Minibinder design against a DUF930 domain-containing protein

The target was a DUF930 domain-containing protein from Pseudomonadota.

Target sequence: MSRRFMMAVGLGFLLAPAASAAPLEDTLAKMSPEFRAHQVCILRGLTAVRQEPALRKADRMKTSIFRPAVVEGTKLTASGGAVRAAGHWYALSFTCDLSGDWKKATSFSFVLGREIPQGDWERLGLWR

Starting binder sequence: MVEEITDDDGETYSAFNLEEPALSPEAERLLERAQRADKDGRDVEYFILERPDGELYFAIRFRR

All structures and effects on binding described here came from computation, not from experiment.

The first step changed the binder's leucine 23 to lysine and glutamate 45 to serine. Leu23, in a loop, had packed against target Thr27 and Lys30, while Glu45, on the third strand, had rested on target Trp127. The pair was predicted to be strongly deleterious, and the starting design remained the parent, the design on which further substitutions were made. Ser45 still reached Trp127, but Lys23 made no steady contact, and binder Arg61 lost its hydrogen bond to the backbone of target Arg128. A positive charge near Lys30 may have been a poor replacement for hydrophobic packing, although the serine could also have contributed.

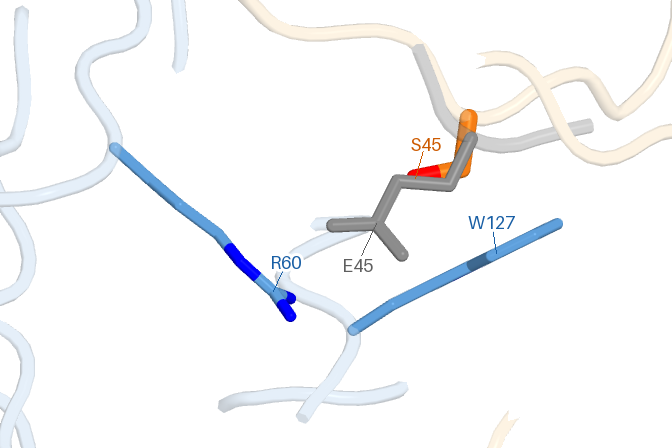
Glutamate 45 to serine beside target Arg60 and Trp127, with the old side chain in gray, the new one in orange and target residues in blue. Here and below, any dashes link polar atoms that lie close in one sampled model; a bond that most other predictions lack is treated as absent in the text.

The next step combined leucine 23 to asparagine with glycine 54 to tryptophan. Unlike Leu23, which lay against target Thr27 and Lys30, Gly54 on the fourth strand had no lasting contact with the target. The prediction was deleterious, and the parent was kept. Neither new residue engaged the target steadily. Asparagine is probably too polar to replace the leucine's packing, though a bulky tryptophan in place of glycine may also have strained the binder.

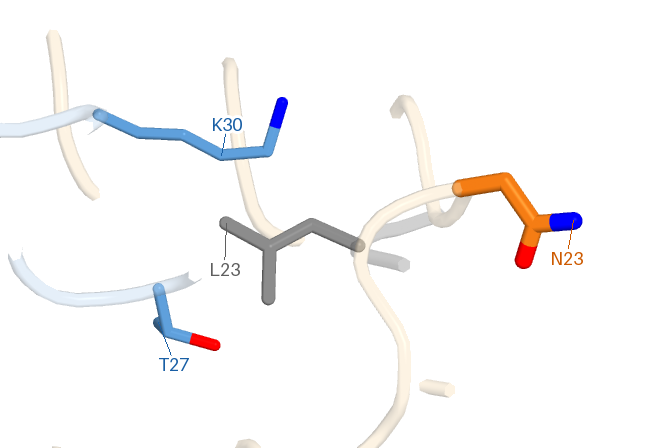
Leucine 23 to asparagine, with target Thr27 and Lys30.

Aspartate 7 to glycine altered a position on the binder's first strand that had made no steady contact. This substitution was predicted to be beneficial, and the variant became the parent. Gly7 did not engage the target either, but the binder shifted its pose. Its Asp8 formed a salt bridge with target Arg84, while also approaching the like-charged Asp59, and its Arg61 let go of target Trp127 and Arg128. Any gain was presumably indirect, with the flexibility of glycine or the removal of a charge letting the adjacent loop settle differently.

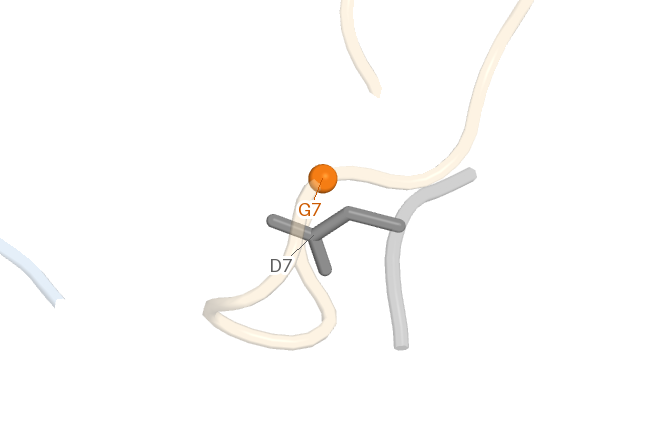
Aspartate 7 to glycine, with the old binder laid onto the new pose and no target residue near enough to draw.

Two aromatic strand residues were then changed together, phenylalanine 47 to tryptophan and phenylalanine 58 to tyrosine. Phe47 had packed against target Arg60 and Trp127, and Phe58 against target Phe35 and Gln39. The modelled effect was strongly deleterious, so neither substitution was retained. Trp47 kept Arg60 but lost Trp127, and Tyr58 kept Gln39 but lost Phe35. Each site thus gave up an aromatic partner, suggesting that a larger ring or an added hydroxyl fitted poorly, though their separate costs were unknown.

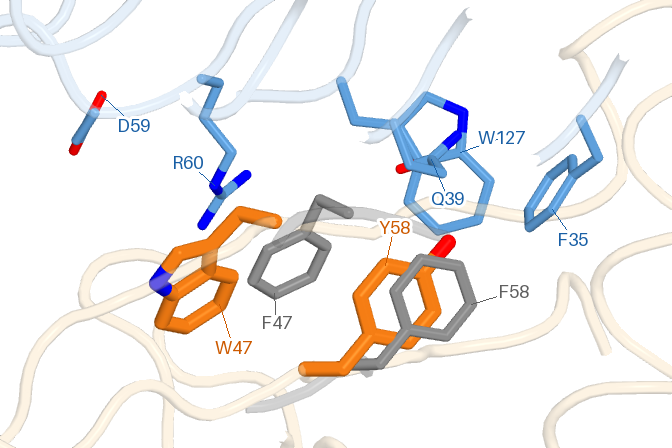
Phenylalanine 58 to tyrosine and phenylalanine 47 to tryptophan, with target Phe35, Gln39, Asp59, Arg60 and Trp127.

Glutamate 55 to lysine reversed a charge on the fourth strand, where the glutamate had no steady partner on the target. It was predicted to be neutral, and the parent stayed as it was. Lys55 found no partner either, which probably explains why the sign of the charge mattered so little.

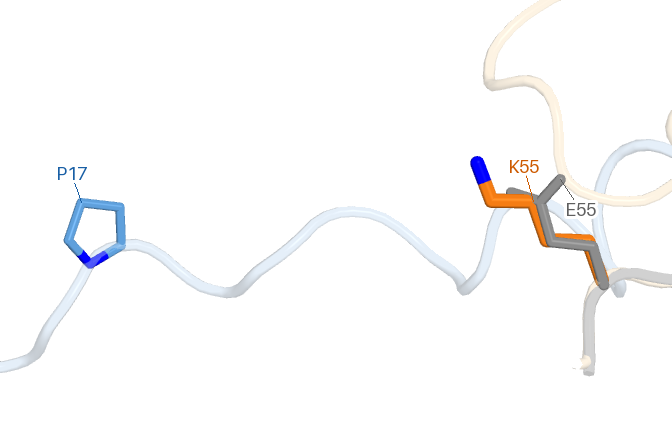
Glutamate 55 to lysine, with target Pro17.

Leucine 18 to lysine was paired with glutamate 45 to glutamine. Leu18, in a loop, had packed on target Leu24 and made a backbone hydrogen bond to Thr27, while Glu45 had lain against target Trp127. Together the substitutions were predicted to be strongly deleterious and were discarded. The variant could not be placed on the target with confidence, so its contacts could not be read. A charge beside the hydrophobic Leu24 was one plausible cause, and loss of the negative charge at position 45 was another.

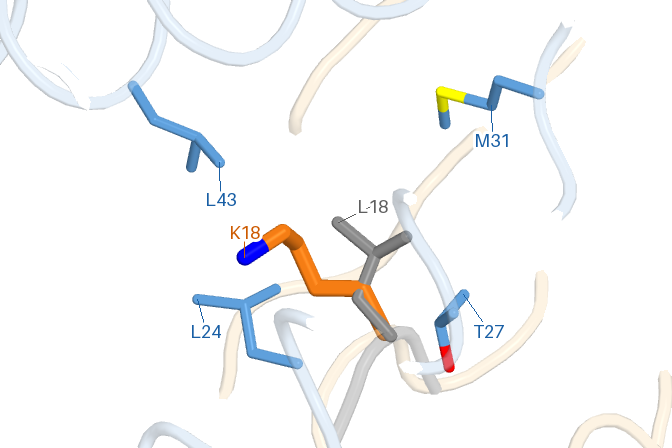
Leucine 18 to lysine, with the variant laid onto the parent's pose beside target Leu24, Thr27, Met31 and Leu43.

Glutamine 35 to serine shortened a side chain on the binder's helix. Gln35 had packed against target Met31 and Phe35 and hydrogen-bonded to both the side chain and the backbone of target Ser32. The change was computed to be deleterious and was not kept. Ser35 preserved only the bond to the backbone, and binder Ile48 also lost touch with target Gln39. Glutamine seemed to suit this site because it offers both length for packing and an amide for hydrogen bonding.

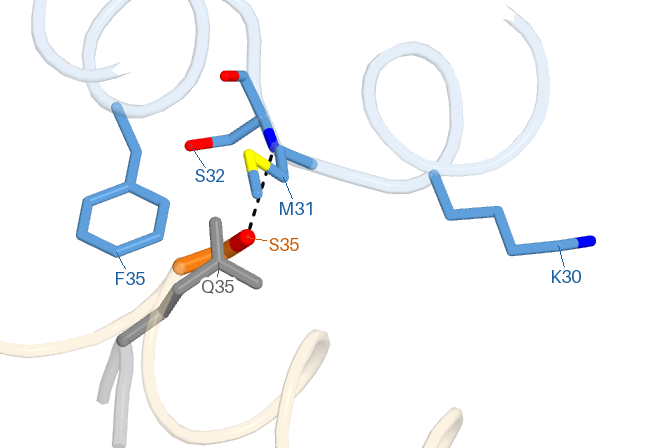
Glutamine 35 to serine, with target Lys30, Met31, Ser32 and Phe35.

Phenylalanine 58 to glutamine was tested alone, replacing the ring that sat against target Phe35 and Gln39. A strongly deleterious effect was predicted, and Phe58 stayed. Gln58 only grazed target Met31, Phe35 and Gln39. Nearby, binder Gln35 lost its hydrogen bond to the Ser32 side chain, and binder Glu28 came off target Lys30. A flexible polar residue apparently could not fill this largely hydrophobic site or support the contacts around it.

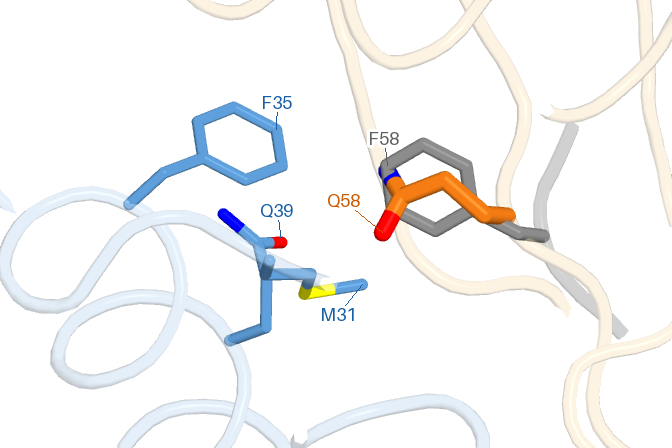
Phenylalanine 58 to glutamine, with target Met31, Phe35 and Gln39.

Aspartate 9 to tryptophan placed a large ring in a binder loop where the aspartate had just brushed target Trp127 and Arg128. This was predicted to be deleterious, leaving the parent unchanged. Trp9 did pack on Arg128, and binder Arg61 and Arg63 met Trp127. However, the pose moved, Asp8 lost its salt bridge to target Arg84, and Glu28 left target Lys30. The new packing seemed not to repay what the shift had cost.

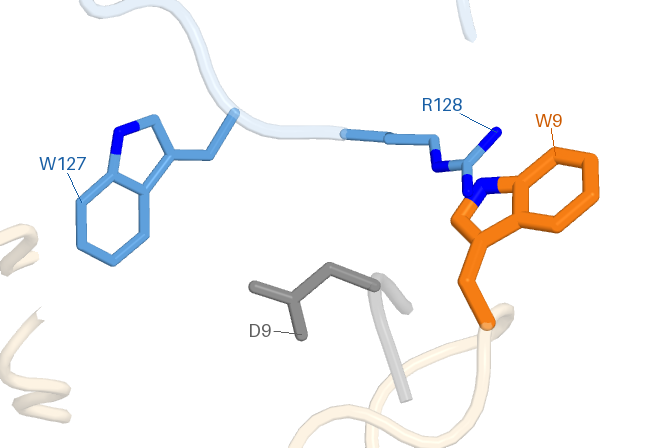
Aspartate 9 to tryptophan, with target Trp127 and Arg128.

Aspartate 9 to leucine was then combined with glutamine 35 to isoleucine. Asp9 had been at the fringe of target Trp127 and Arg128, whereas Gln35 had been closely engaged with target Met31, Ser32 and Phe35. The combination was strongly deleterious in the prediction and was dropped. Leu9 packed on Arg128, and Ile35 held only Phe35. An isoleucine side chain cannot form hydrogen bonds, so losing Ser32 likely mattered, but the earlier tryptophan result suggested that replacing Asp9 could carry its own cost.

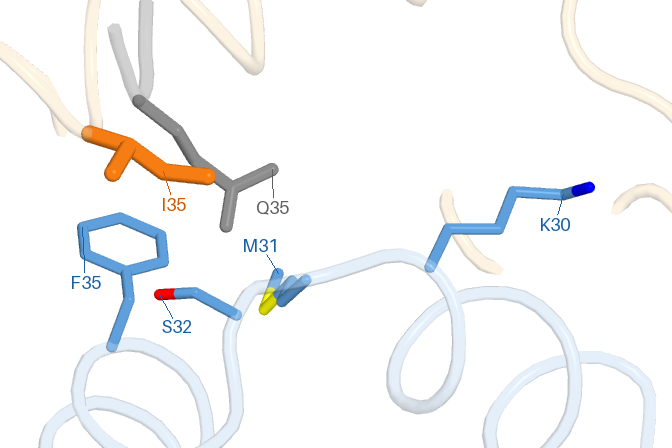
Glutamine 35 to isoleucine, with target Lys30, Met31, Ser32 and Phe35.

Glutamate 19 to glutamine and leucine 23 to valine were made in the same binder loop. Glu19 had only skimmed target Pro23 and Leu24, while Leu23 had packed on target Thr27 and Lys30. The pair was predicted to be beneficial, and both were carried into the new parent alongside Gly7. Gln19 packed on Leu24, Val23 maintained the leucine's contacts, and binder Phe58 now also reached target Met31. An uncharged amide may sit more easily against Leu24, and valine may supply the same hydrophobic packing more compactly, but neither was tested alone.

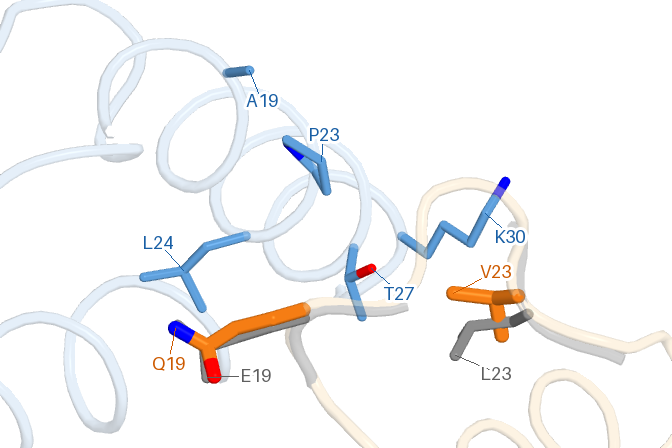
Leucine 23 to valine and glutamate 19 to glutamine, with target Ala19, Pro23, Leu24, Thr27 and Lys30.

Leucine 18 to tyrosine and leucine 56 to tyrosine enlarged two hydrophobic residues. Leu18 had engaged target Leu24 and Thr27, and Leu56, on the fourth strand, had packed on target Leu43. The outcome was predicted to be strongly deleterious, and both leucines were kept. Tyr18 spread across Leu24, Thr27 and Met31, and Tyr56 still met Leu43. Yet binder Gln19 lost Leu24, Val23 lost Thr27, and Leu31 lost target Lys30. The extra bulk may have pushed neighbouring residues away from the target.

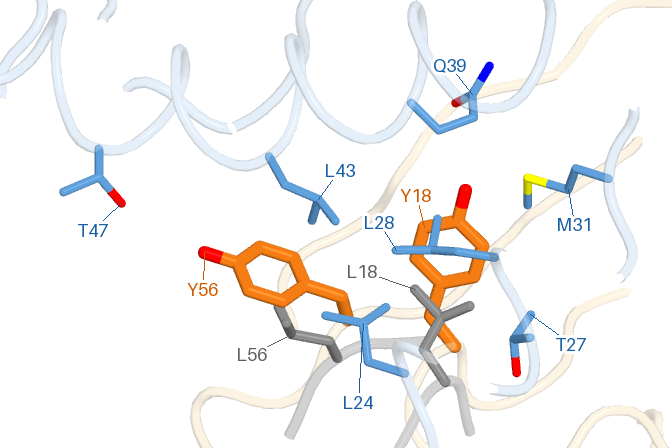
Leucine 18 to tyrosine and leucine 56 to tyrosine, with target Leu24, Thr27, Leu28, Met31, Gln39, Leu43 and Thr47.

Glutamate 50 to phenylalanine came with phenylalanine 58 to leucine. Glu50, on the third strand, had formed a salt bridge with target Arg50, and Phe58 had covered target Met31, Phe35 and Gln39. These substitutions were predicted to be strongly deleterious and were not adopted. Phe50 traded the salt bridge for packing on target Leu46, Leu58 reached only Phe35, and binder Gln19 slipped off target Leu24. Both the missing charge pair and the smaller side chain at position 58 could have contributed.

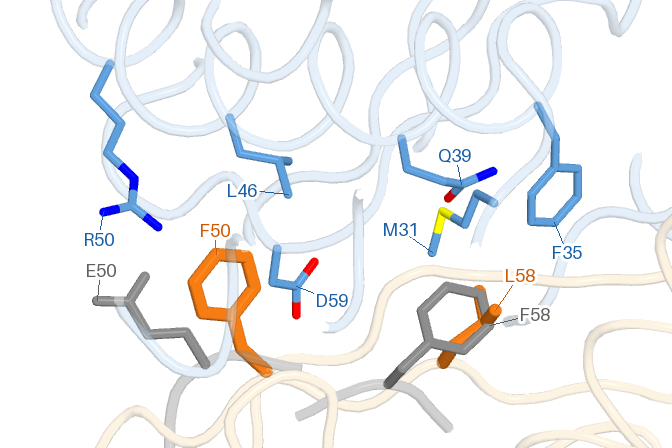
Phenylalanine 58 to leucine and glutamate 50 to phenylalanine, with target Met31, Phe35, Gln39, Leu46, Arg50 and Asp59.

Valine 23 to tyrosine was made together with aspartate 38 to leucine. Val23 had rested on target Thr27 and Lys30, and Asp38, on the binder's helix, had made only glancing contact with target Phe35. The predicted effect was deleterious, so the parent stood. Leu38 packed on Phe35, but Tyr23 had no steady contact and Gln19 lost target Leu24. Like lysine and asparagine before it, tyrosine apparently did not fit where leucine and valine had, though Leu38's own effect remained unknown.

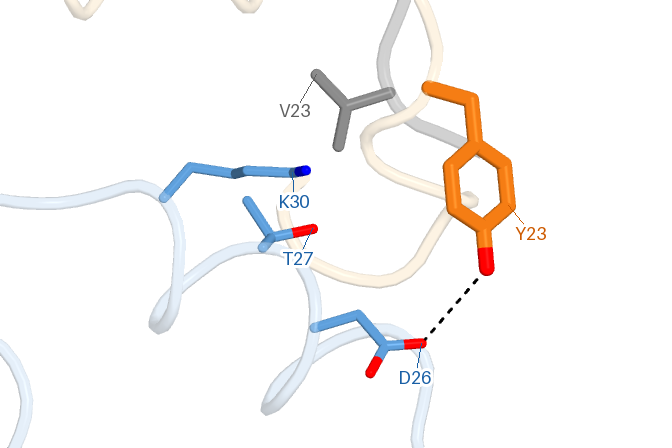
Valine 23 to tyrosine, with target Asp26, Thr27 and Lys30.

Leucine 18 to serine was paired with tyrosine 46 to phenylalanine. Leu18 had held the loop against target Leu24 and Thr27, and Tyr46, on the third strand, had packed on target Phe35. The variant was set aside after a strongly deleterious prediction. The pose shifted, Ser18 made only faint contact, and Phe46 lay on target Met31 and Gln39 instead. Binder Gln19, Leu31 and Ile48 also lost packing. Serine was probably too small and polar to anchor the loop, although removing the tyrosine hydroxyl may have contributed to the movement.

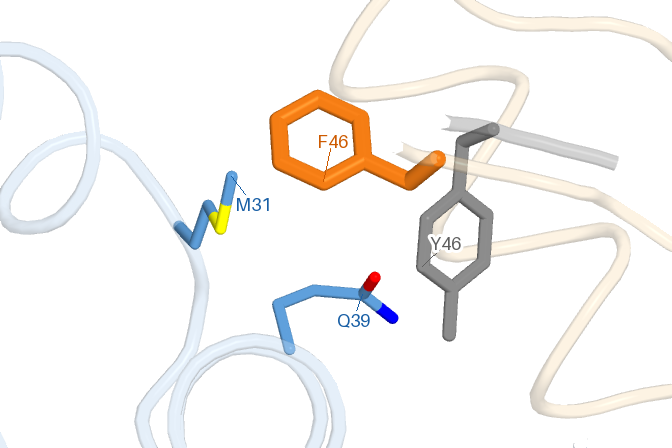
Tyrosine 46 to phenylalanine, with the old binder laid onto the new pose beside target Met31 and Gln39.

Glutamate 50 to aspartate shortened the binder side chain that paired with target Arg50. It was predicted to be deleterious, and the glutamate was retained. Asp50 still formed the salt bridge, while binder Tyr46 gained a backbone hydrogen bond to target Lys62 and binder Arg61 packed on Trp127. The contacts therefore did not explain the result, although the shorter reach may have worsened the bridge's geometry.

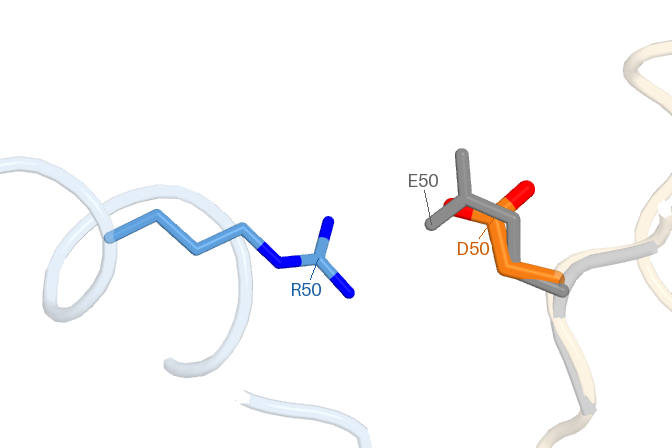
Glutamate 50 to aspartate, with target Arg50.

The best design overall carried aspartate 7 to glycine, glutamate 19 to glutamine and leucine 23 to valine. Relative to the start, this set was predicted to be strongly beneficial, and the interface was modelled with confidence.

Final binder sequence: MVEEITGDDGETYSAFNLQEPAVSPEAERLLERAQRADKDGRDVEYFILERPDGELYFAIRFRR

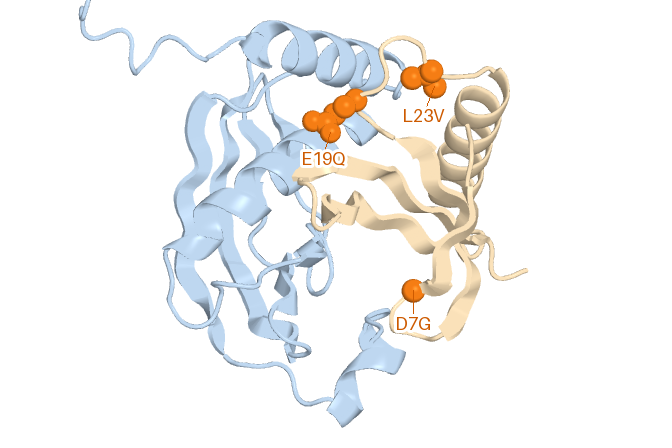
The whole final complex, with the target in pale blue, the binder in pale orange and side chains that differ from the start as orange spheres.

Overall, the predictions favored a closely fitted hydrophobic surface against the target's helices, supported by specific polar contacts. Phenylalanine at binder position 58 covered target Met31, Phe35 and Gln39, and glutamine at position 35 added packing and hydrogen bonds to Ser32. Glutamate at position 50 was preferred even to aspartate opposite Arg50. Along target Leu24, Thr27 and Lys30, the favored binder loop had leucine at 18, uncharged glutamine at 19 and a compact aliphatic residue at 23, although evidence there came only from paired substitutions. Binder Leu31, Tyr46, Ile48 and Leu56 extended the packing, and Glu28 paired with target Lys30. Toward target Arg60, Arg84 and Trp127, the preferred arrangement used Phe47 and the acidic Asp8 and Asp9, with glycine at position 7.

The predictions disfavored variants that made the hydrophobic anchors polar, charged or bulkier, shrank Phe58, removed the amide of Gln35, or put a large hydrophobic residue in place of Asp9. Extra contact at a substituted position was not enough when it came with losses elsewhere in the interface.